Designing a minibinder against a DUF2726 domain-containing protein

The site on this DUF2726 domain-containing protein from Deinococcus ficus posed a problem of mixed chemistry. Its largely helical surface carried a cluster of arginines, whose charged tips need water or polar partners, next to alanines and a methionine, which offer nonpolar surface. A binder had to cover the one kind of residue without stranding the other. Nothing was measured in the lab: all structures and effects were computed predictions.

The target sequence: MAALVLTVALQLWLRRLPVREAPAGMRVRTSGAGGYAQRAVLNVGEQSARQALVAALPNGYHVLPCVRVLDFVDVPAAMKPRLMGHVDLLVVDRRFTPVVVVEVDGPFHHTPQQRRRDAAKDHALRMAGIPVVRVAARGRQTGQDLYRQVQPHL

The starting 67-residue minibinder: MFRRLTKAEVQAIIDGFLDSDEESALEALDPEAQRDLLEFMRERGLTGDATDDQVLSFMHYLWMNAR

Folding the sequences together gives this model.
């Protein structure tokens, strides 16, 4: 009795939701047809950091957004499956040689697996001789503060 | 460590570490190899307070010496 009543109530509730959203019941169109969309490459904090860097850097440097580690670091074959991620900003010179990575971090939650994968990325960059500068996405950050952190690696 | 690990064995160790599943990684080794690997790591100072960077450097060493 109780299980049957709960099942029927759930079915009526689910039918009511689609009916109540029937003008937006074209969600099927969204889920079936509208699955493609563009989005910004960087979040706002990352965009701000890049813009500040570009304004502060001398001529002859480029700031590349969202570059995959494996596109600019050679790594042992065994590491490749766990290094498929990217860096936020990569500063390169006129020959497009890596100079410094800038990571725009917020505080966040790490699983043990994510922590070790982040450590693998940091290790790869260090072994390749590529310095990493970490900047907070929140808090006061000026182009001069960011440049000061990057300048020793230029 | 007396015997060289195969590339498959080293790959399993790397995967287990990076996936936080060391138990499964060690299961790829027979018990004698497990004991020898752990003893070798201890001799190199890779104790319970080793950093992830130190462990990753050691895994690169294993990979370069794998058969």
């Amino acid at each position: 009795m109780a299980a049957l009543v709960l099942t029927v109530a759930l079915q009526l509730w689910l039918r009511r939701l689609p009916v109540r959203e029937a003008p937006a019941g074209m969600r099927v169109r969204t889920s079936g047809a509208g699955g493609y969309a563009q989005r910004a490459v960087l979040n706002v904090g990352e965009q701000s950091a890049r813009q500040a860097l570009v304004a502060a850097l001398p001529n002859g440097y480029h700031v590349l957004p969202c570059v995959r580690v494996l596109d600019f670091v050679d790594v042992p074959a065994a590491m490749k499956p766990r290094l498929m991620g990217h860096v936020d900003l990569l500063v390169v010179d006129r020959r497009f040689t890596p100079v410094v990575v800038v990571e725009v971090d917020g505080p966040f939650h790490h699983t043990p697996q994510q922590r070790r994968r982040d450590a693998a990325k940091d290790h790869a960059l260090r072994m390749a001789g590529i310095p990493v500068v970490r900047v907070a996405a929140r808090g006061r950050q000026t182009g001069q503060d960011l440049y000061r952190q990057v300048q020793p690696h230029l | 460590m007396f015997r060289r690990l195969t590339k498959a064995e080293v790959q399993a160790i790397i995967d287990g570490f990076l996936d936080s599943d060391e138990e499964s990684a060690l299961e790829a080794l027979d018990p004698e190899a497990q004991r020898d690997l752990l003893e070798f790591m201890r001799e190199r100072g890779l104790t319970g307070d080793a950093t992830d960077d130190q462990v990753l450097s050691f895994m690169h060493y294993l990979w370069m010496n794998a058969r």

The binder met the target with helix 1, the loop after it, and helix 3. Each trial made one swap in the template, meaning the best design so far, and was judged against it. The starting design was the first template.

Trial 1 made the swap Ile14→Met in binder helix 1, where isoleucine only grazed the target's Ala78 and Met79. The swap was predicted to be deleterious, and the variant had no reliable bound arrangement. So light a contact explained little, though the stiff, branched isoleucine may have braced the binder better than a flexible methionine could.

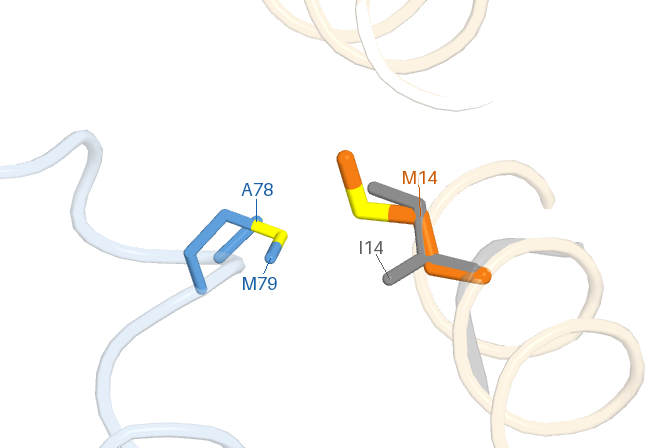
Ile14→Met near target Ala78 and Met79, with the old side chain gray, the new one orange and target residues blue. These views use one predicted model apiece and draw its polar contacts as dashes; the text follows the consensus of the predictions, so the two can differ.

In trial 2, Gly16→Pro altered a helix 1 residue that made only glancing contact with target Arg116. Predicted affinity decreased, and the complex could not be modelled with confidence. Proline lacks the amide hydrogen that a helix uses for bonding, so it probably disturbed the stretch carrying the neighboring contact residues.

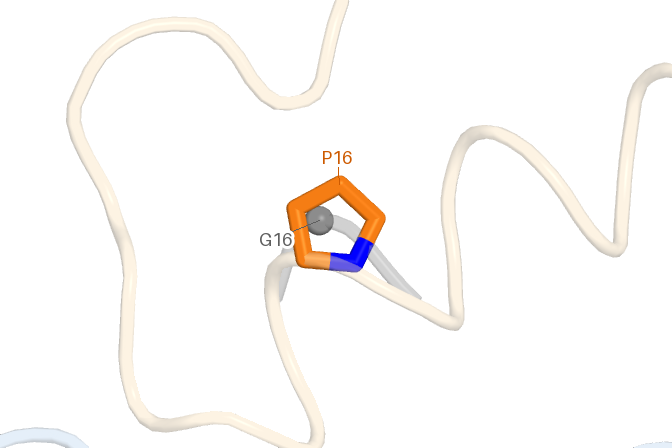
Gly16→Pro laid onto the template's pose, with no target residue close enough to draw.

Trial 3 moved to the binder's loop with Ser20→Pro. The serine hydrogen-bonded to the backbone of target Pro112 and Gln113 and rested against Pro112. The result was a predicted loss, with the binder's placement uncertain. Proline has neither a hydroxyl nor a backbone hydrogen to donate, and it likely also constrained the loop's shape.

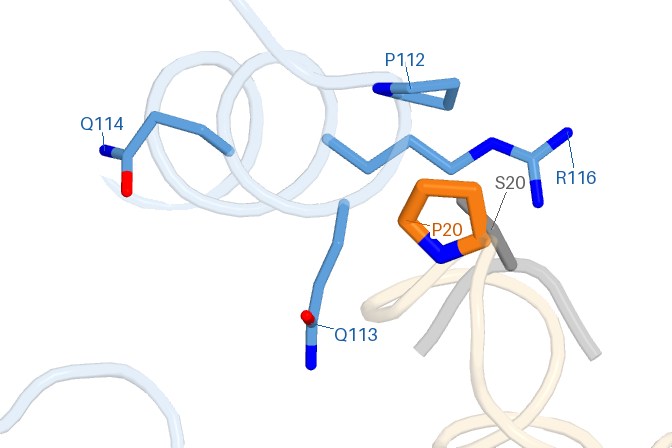
Ser20→Pro laid onto the template's pose, near target Pro112, Gln113 and Arg116.

Trial 4 tested Asp19→Glu at the end of helix 1, where the aspartate formed salt bridges with target Arg82 and Arg117. Predicted affinity was lower, and no dependable complex emerged. Since glutamate kept the charge and added one methylene, the position seemed to depend on exactly where the carboxylate sat.

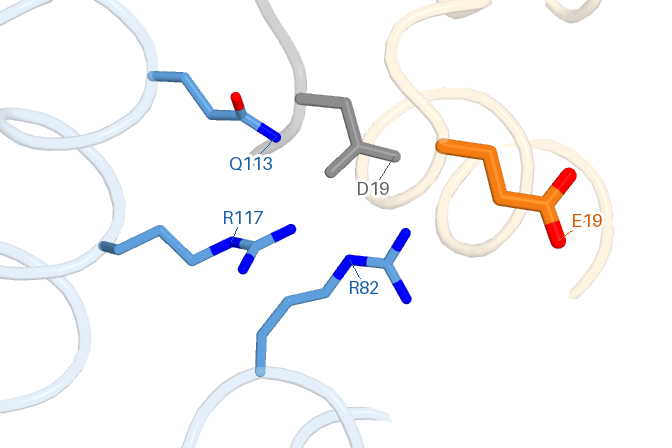
Asp19→Glu laid onto the template's pose, near target Arg82, Gln113 and Arg117.

In trial 5, Asp52→Asn changed a helix 3 residue that paired with target Arg115 and lay against Ala119. The swap was predicted to be neutral, and the template was retained. Asparagine kept the Ala119 contact but lost the salt bridge. That charge pair apparently contributed little, perhaps because water competed for both partners.

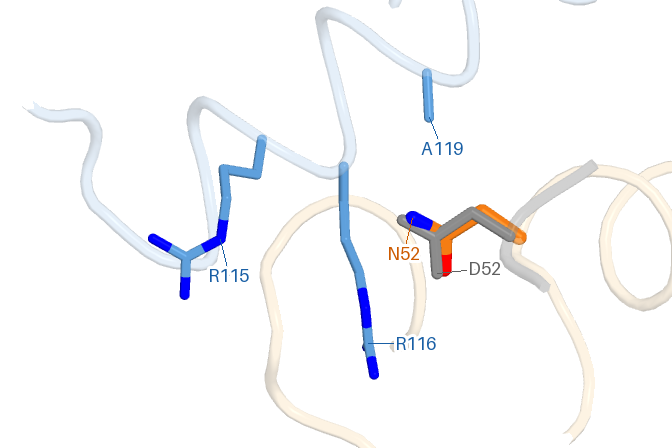
Asp52→Asn near target Arg115, Arg116 and Ala119.

Trial 6 introduced Leu56→Thr in helix 3, where leucine covered the target's Ala119, Ala120 and His123. This was predicted to diminish binding, and the variant's position on the target was unresolved. Alanines leave a shallow nonpolar surface that a partner must reach toward, and the shorter, more polar threonine probably fell short of it.

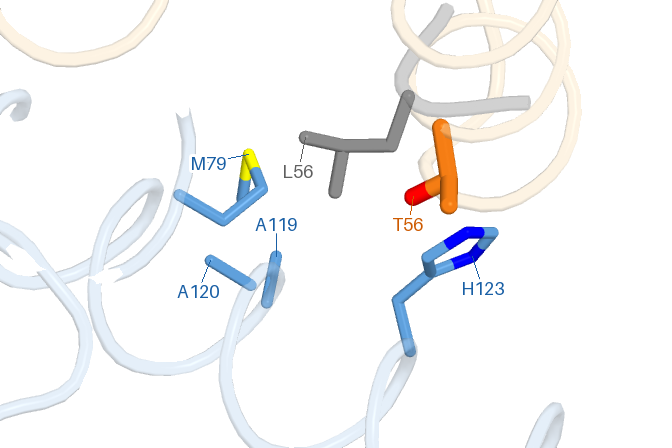
Leu56→Thr laid onto the template's pose, near target Ala119, Ala120 and His123.

Asp53→Phe, in trial 7, replaced a helix 3 residue that hydrogen-bonded to target His123 and formed a salt bridge with Arg126. Predicted affinity fell, leaving no trustworthy model of the complex. A phenyl ring could make neither bond, which likely left both polar target residues without this partner.

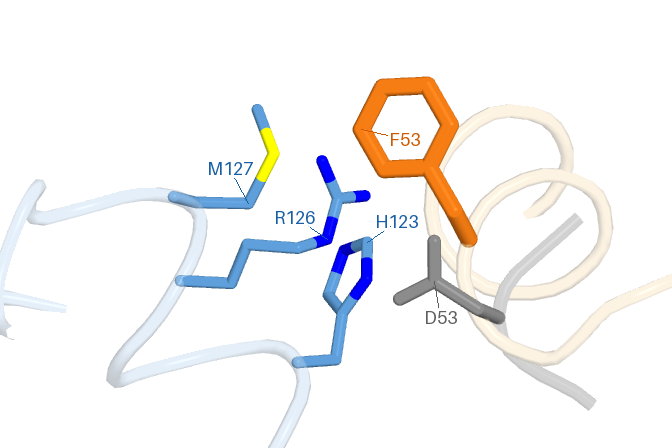
Asp53→Phe laid onto the template's pose, near target His123, Arg126 and Met127.

Trial 8 made Asp53→Ser at the same position, where aspartate engaged His123 and Arg126. It was predicted to be deleterious, and the docking was again uncertain. Serine is small and can hydrogen-bond, so the two results together pointed to the missing carboxylate as a likelier cause than bulk alone.

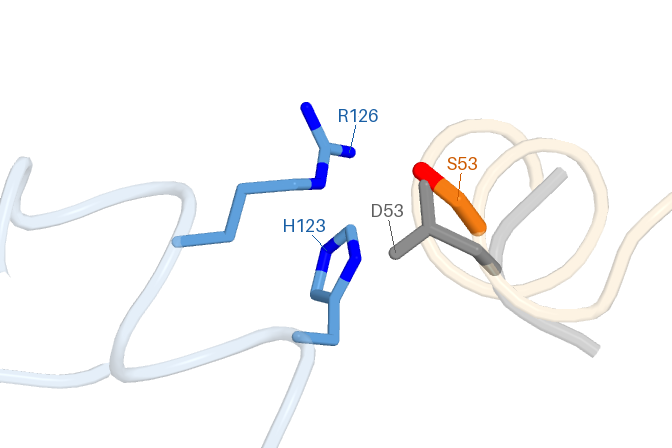
Asp53→Ser laid onto the template's pose, near target His123 and Arg126.

Trial 9 turned to helix 1 with Leu18→Asn. The leucine nestled among target Met79, Arg82 and Arg116. A predicted loss followed, with no well-defined bound state. Methionine and the hydrocarbon stems of arginines can form a greasy recess, and a polar amide there would probably shed water for little return.

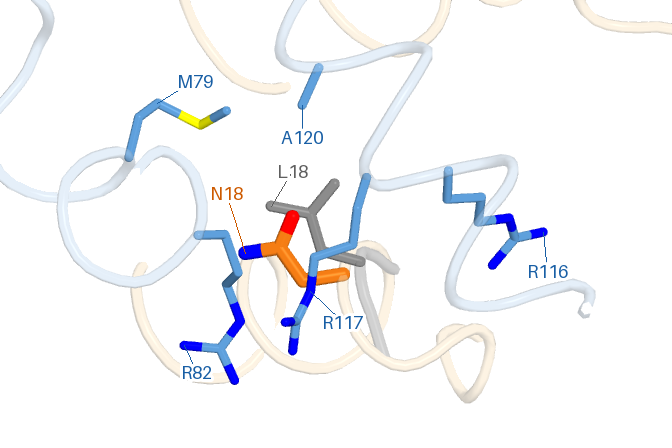
Leu18→Asn laid onto the template's pose, near target Met79, Arg82, Arg116 and Ala120.

In trial 10, Leu18→Tyr put a phenol in place of the same leucine between Met79, Arg82 and Arg116. Predicted affinity was lower, and the model was too uncertain to assign contacts. One possible cause was that the hydroxyl needed room and a hydrogen-bond partner that the recess did not supply.

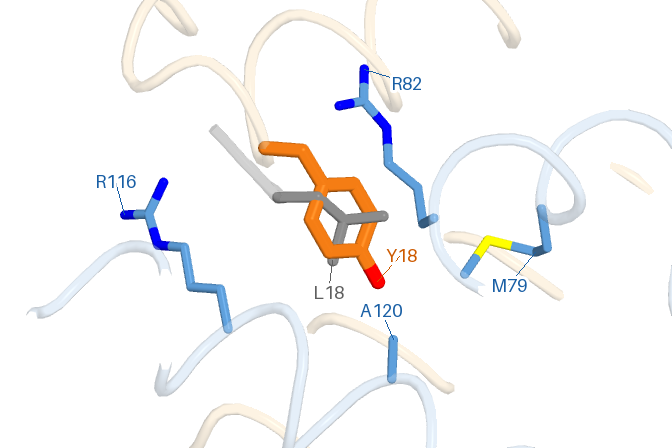
Leu18→Tyr near target Met79, Arg82, Arg116 and Ala120.

Trial 11 made His60→Ile in helix 3, where histidine just brushed target Pro76. The swap was predicted to diminish binding, and the binder found no convincing placement. The faint original contact did not account for this, although isoleucine differs from the flat, polar imidazole in both shape and chemistry.

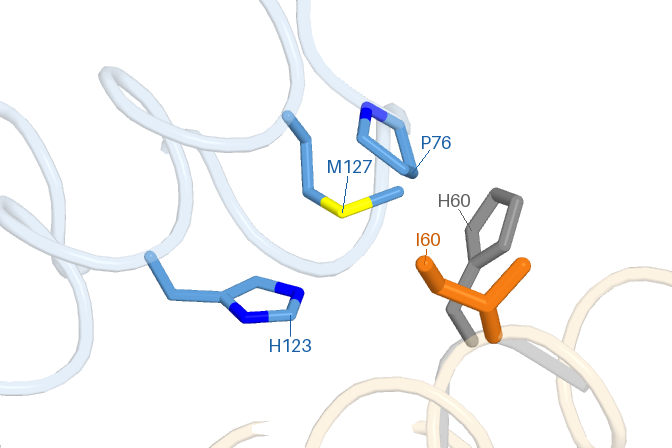
His60→Ile laid onto the template's pose, near target Pro76, His123 and Met127.

Trial 12 returned with Asp19→Pro to the aspartate that bridged target Arg82 and Arg117. Predicted affinity decreased, and the bound geometry was unreliable. Proline removed the carboxylate and restricted the backbone where helix 1 met the loop, and either change could have been responsible.

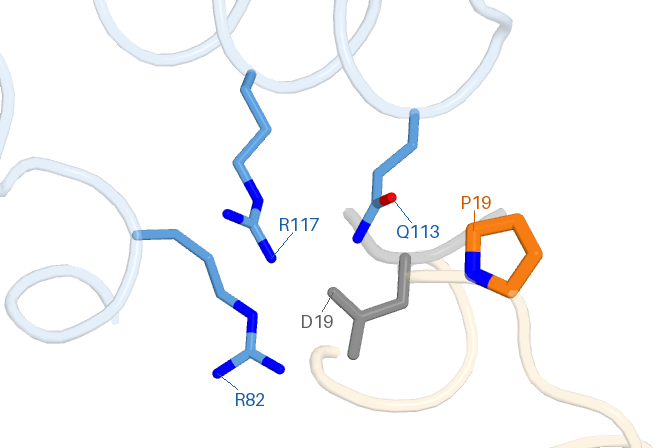
Asp19→Pro laid onto the template's pose, near target Arg82, Gln113 and Arg117.

In trial 13, Phe17→Trp changed a helix 1 residue that leaned on target Arg116 and hydrogen-bonded to it through the binder's backbone. Predicted affinity increased greatly, and this variant became the template. Tryptophan kept both interactions, and binder His60 now settled against target Pro76. The nearly unchanged contacts did not fully explain the size of the effect, but the broader, more electron-rich indole may have made a better face for the arginine.

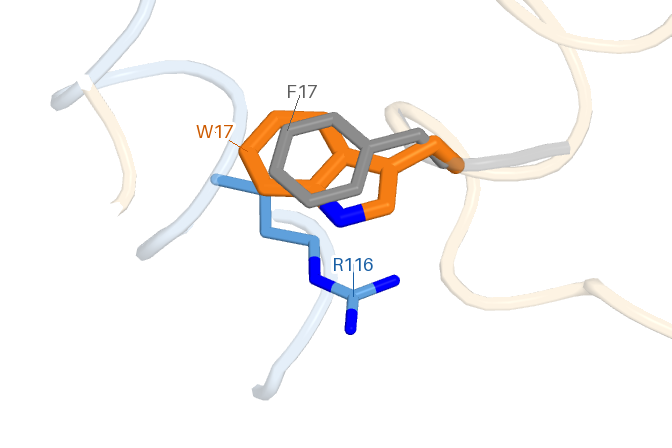
Phe17→Trp beside target Arg116.

Trial 14 made Leu56→Val in the Trp17 template, at the leucine covering target Ala119, Ala120 and His123. The outcome was a large predicted loss, with no credible docking. Valine is nonpolar, so greasiness alone seemed insufficient. Like threonine, it is shorter than leucine and branches next to the backbone, which likely cost both reach and helix stability.

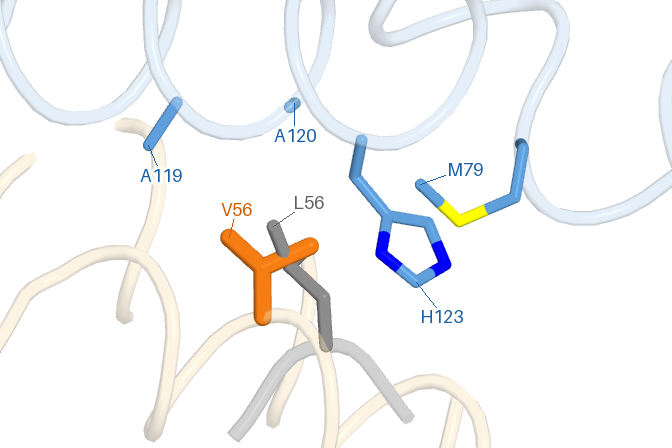
Leu56→Val near target Met79, Ala119, Ala120 and His123.

Next door in helix 3, trial 15 tested Ser57→Lys at a serine that lay just within reach of target His123. Predicted affinity was much lower, and the complex could not be placed reliably. The slight original contact offered little explanation. A long, positive side chain may have crowded His123 or been repelled by the arginine-rich surface.

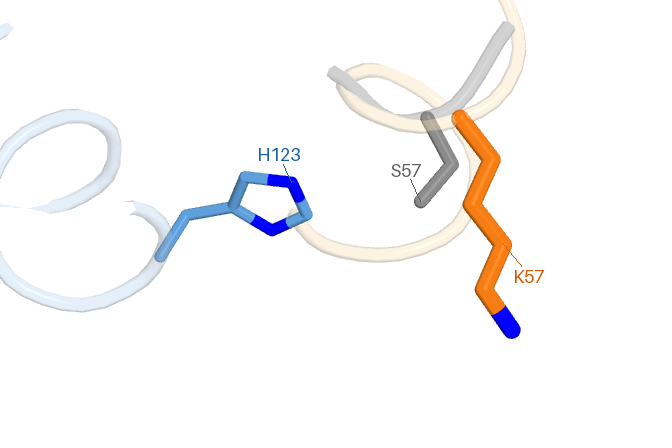
Ser57→Lys laid onto the template's pose, beside target His123.

Trial 16 made Leu18→Phe, at a leucine that in this template contacted target Met79 and Arg82. The swap was predicted to boost binding strongly and was carried forward with Trp17. Phenylalanine touched both residues and also reached Arg116 and Ala120, while binder Ser57 gained a hydrogen bond to target His123. Binder Asp15 lost its packing against Arg82, Asp19 its salt bridge to Arg117, and Ser20 its bond to the Gln113 backbone. Filling the recess with a larger nonpolar ring apparently outweighed those losses.

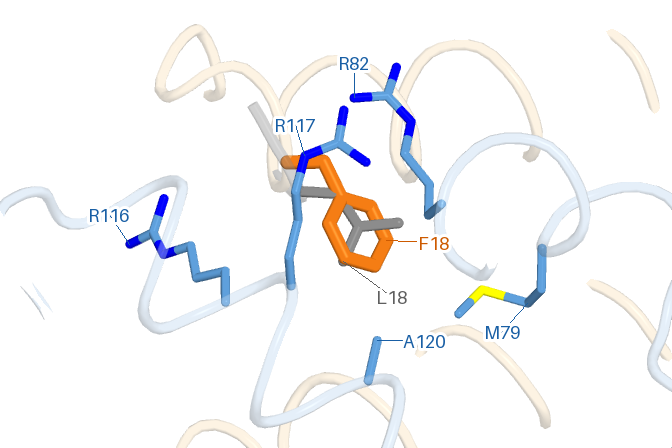
Leu18→Phe near target Met79, Arg82, Arg116 and Ala120.

In trial 17, Phe18→Tyr added a hydroxyl to the ring seated among target Met79, Arg82, Arg116 and Ala120. It was predicted to be highly deleterious, and the bound arrangement became uncertain. Because the hydroxyl was the only difference, the comparison suggested that the recess accepted an aromatic ring but not a protruding polar tip, consistent with the earlier tyrosine result.

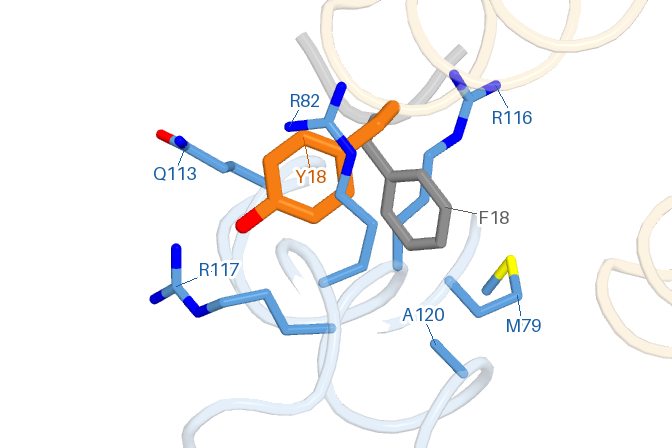
Phe18→Tyr near target Met79, Arg82, Arg116 and Ala120.

Trial 18 made Glu23→Asp in the binder's loop, where glutamate had no persistent contact with the target. The result was a predicted gain, and the variant became the template. Asp23 formed a salt bridge with target Arg115 and also bonded to it through its own backbone. New backbone hydrogen bonds linked binder Asp19 to target Gln113, and Ser20 to Gln113 and Arg116, although binder Glu22 lost its salt bridge to Arg116. The shorter acid probably let the whole loop sit more snugly against the target.

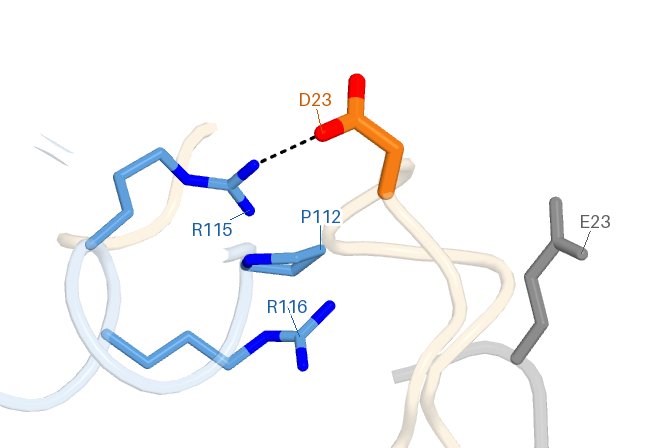
Glu23→Asp, with the old binder laid onto the new pose, near target Pro112, Arg115 and Arg116.

Trial 19 tested Asp19→Leu, at an aspartate that now paired with target Arg82 and bonded through its backbone to Gln113. Predicted affinity dropped sharply, so the template stayed. The binder shifted on the target, and leucine only skimmed Gln113. Binder Ser20 lost its backbone bonds to Gln113 and Arg116, and Asp21 its bond to Gln113, while Glu22 regained the Arg116 salt bridge. Together with the glutamate and proline results, this suggested that a short acid here anchored the adjoining loop.

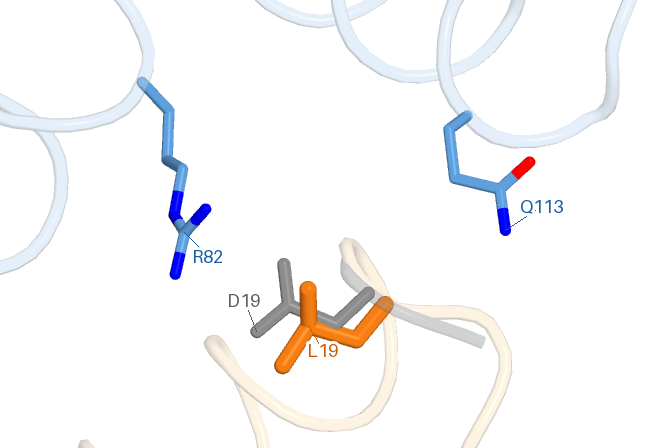
Asp19→Leu near target Arg82 and Gln113.

The best design overall came from trial 18 and combined Phe17→Trp, Leu18→Phe and Glu23→Asp. Its predicted affinity was much higher than that of the starting design, and its interface was modelled with confidence.

Its sequence: MFRRLTKAEVQAIIDGWFDSDEDSALEALDPEAQRDLLEFMRERGLTGDATDDQVLSFMHYLWMNAR

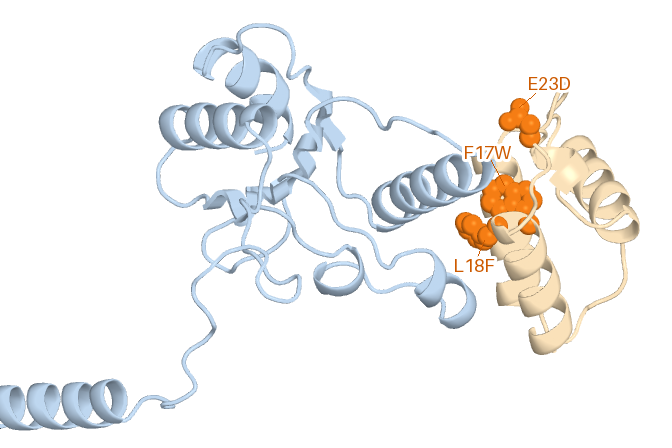
The whole final complex, with the target pale blue, the binder pale orange and the side chains that differ from the start as orange spheres.

For this target, the predictions favored a nonpolar center with precisely placed acids around it. The center consisted of binder Trp17 against target Arg116, Phe18 in the recess formed by Met79, Arg82, Arg116 and Ala120, and Leu56 over Ala119, Ala120 and His123. These positions appeared to need, respectively, a broad aromatic, a ring without a polar tip, and a nonpolar side chain with leucine's reach.

Around them, the predictions favored aspartate at binder position 19 for target Arg82, at 23 for Arg115 and at 53 for Arg126. Length mattered as well as charge, since aspartate outperformed glutamate at both 19 and 23, whereas the charge at 52 was dispensable in the starting design. Binder Ser20 and Ser57 supplied hydrogen bonds. Gln11 and Trp63 against target Ala78, and Asp15 against Arg82, also contributed contacts but were never varied.

The predictions argued against proline at binder positions 16, 19 and 20, asparagine or tyrosine at 18, short branched residues at 56, lysine at 57, and removing the acid at 19 or 53. They also favored keeping Ile14 and His60 over the replacements tried, a reminder that a light contact did not make a position free to change.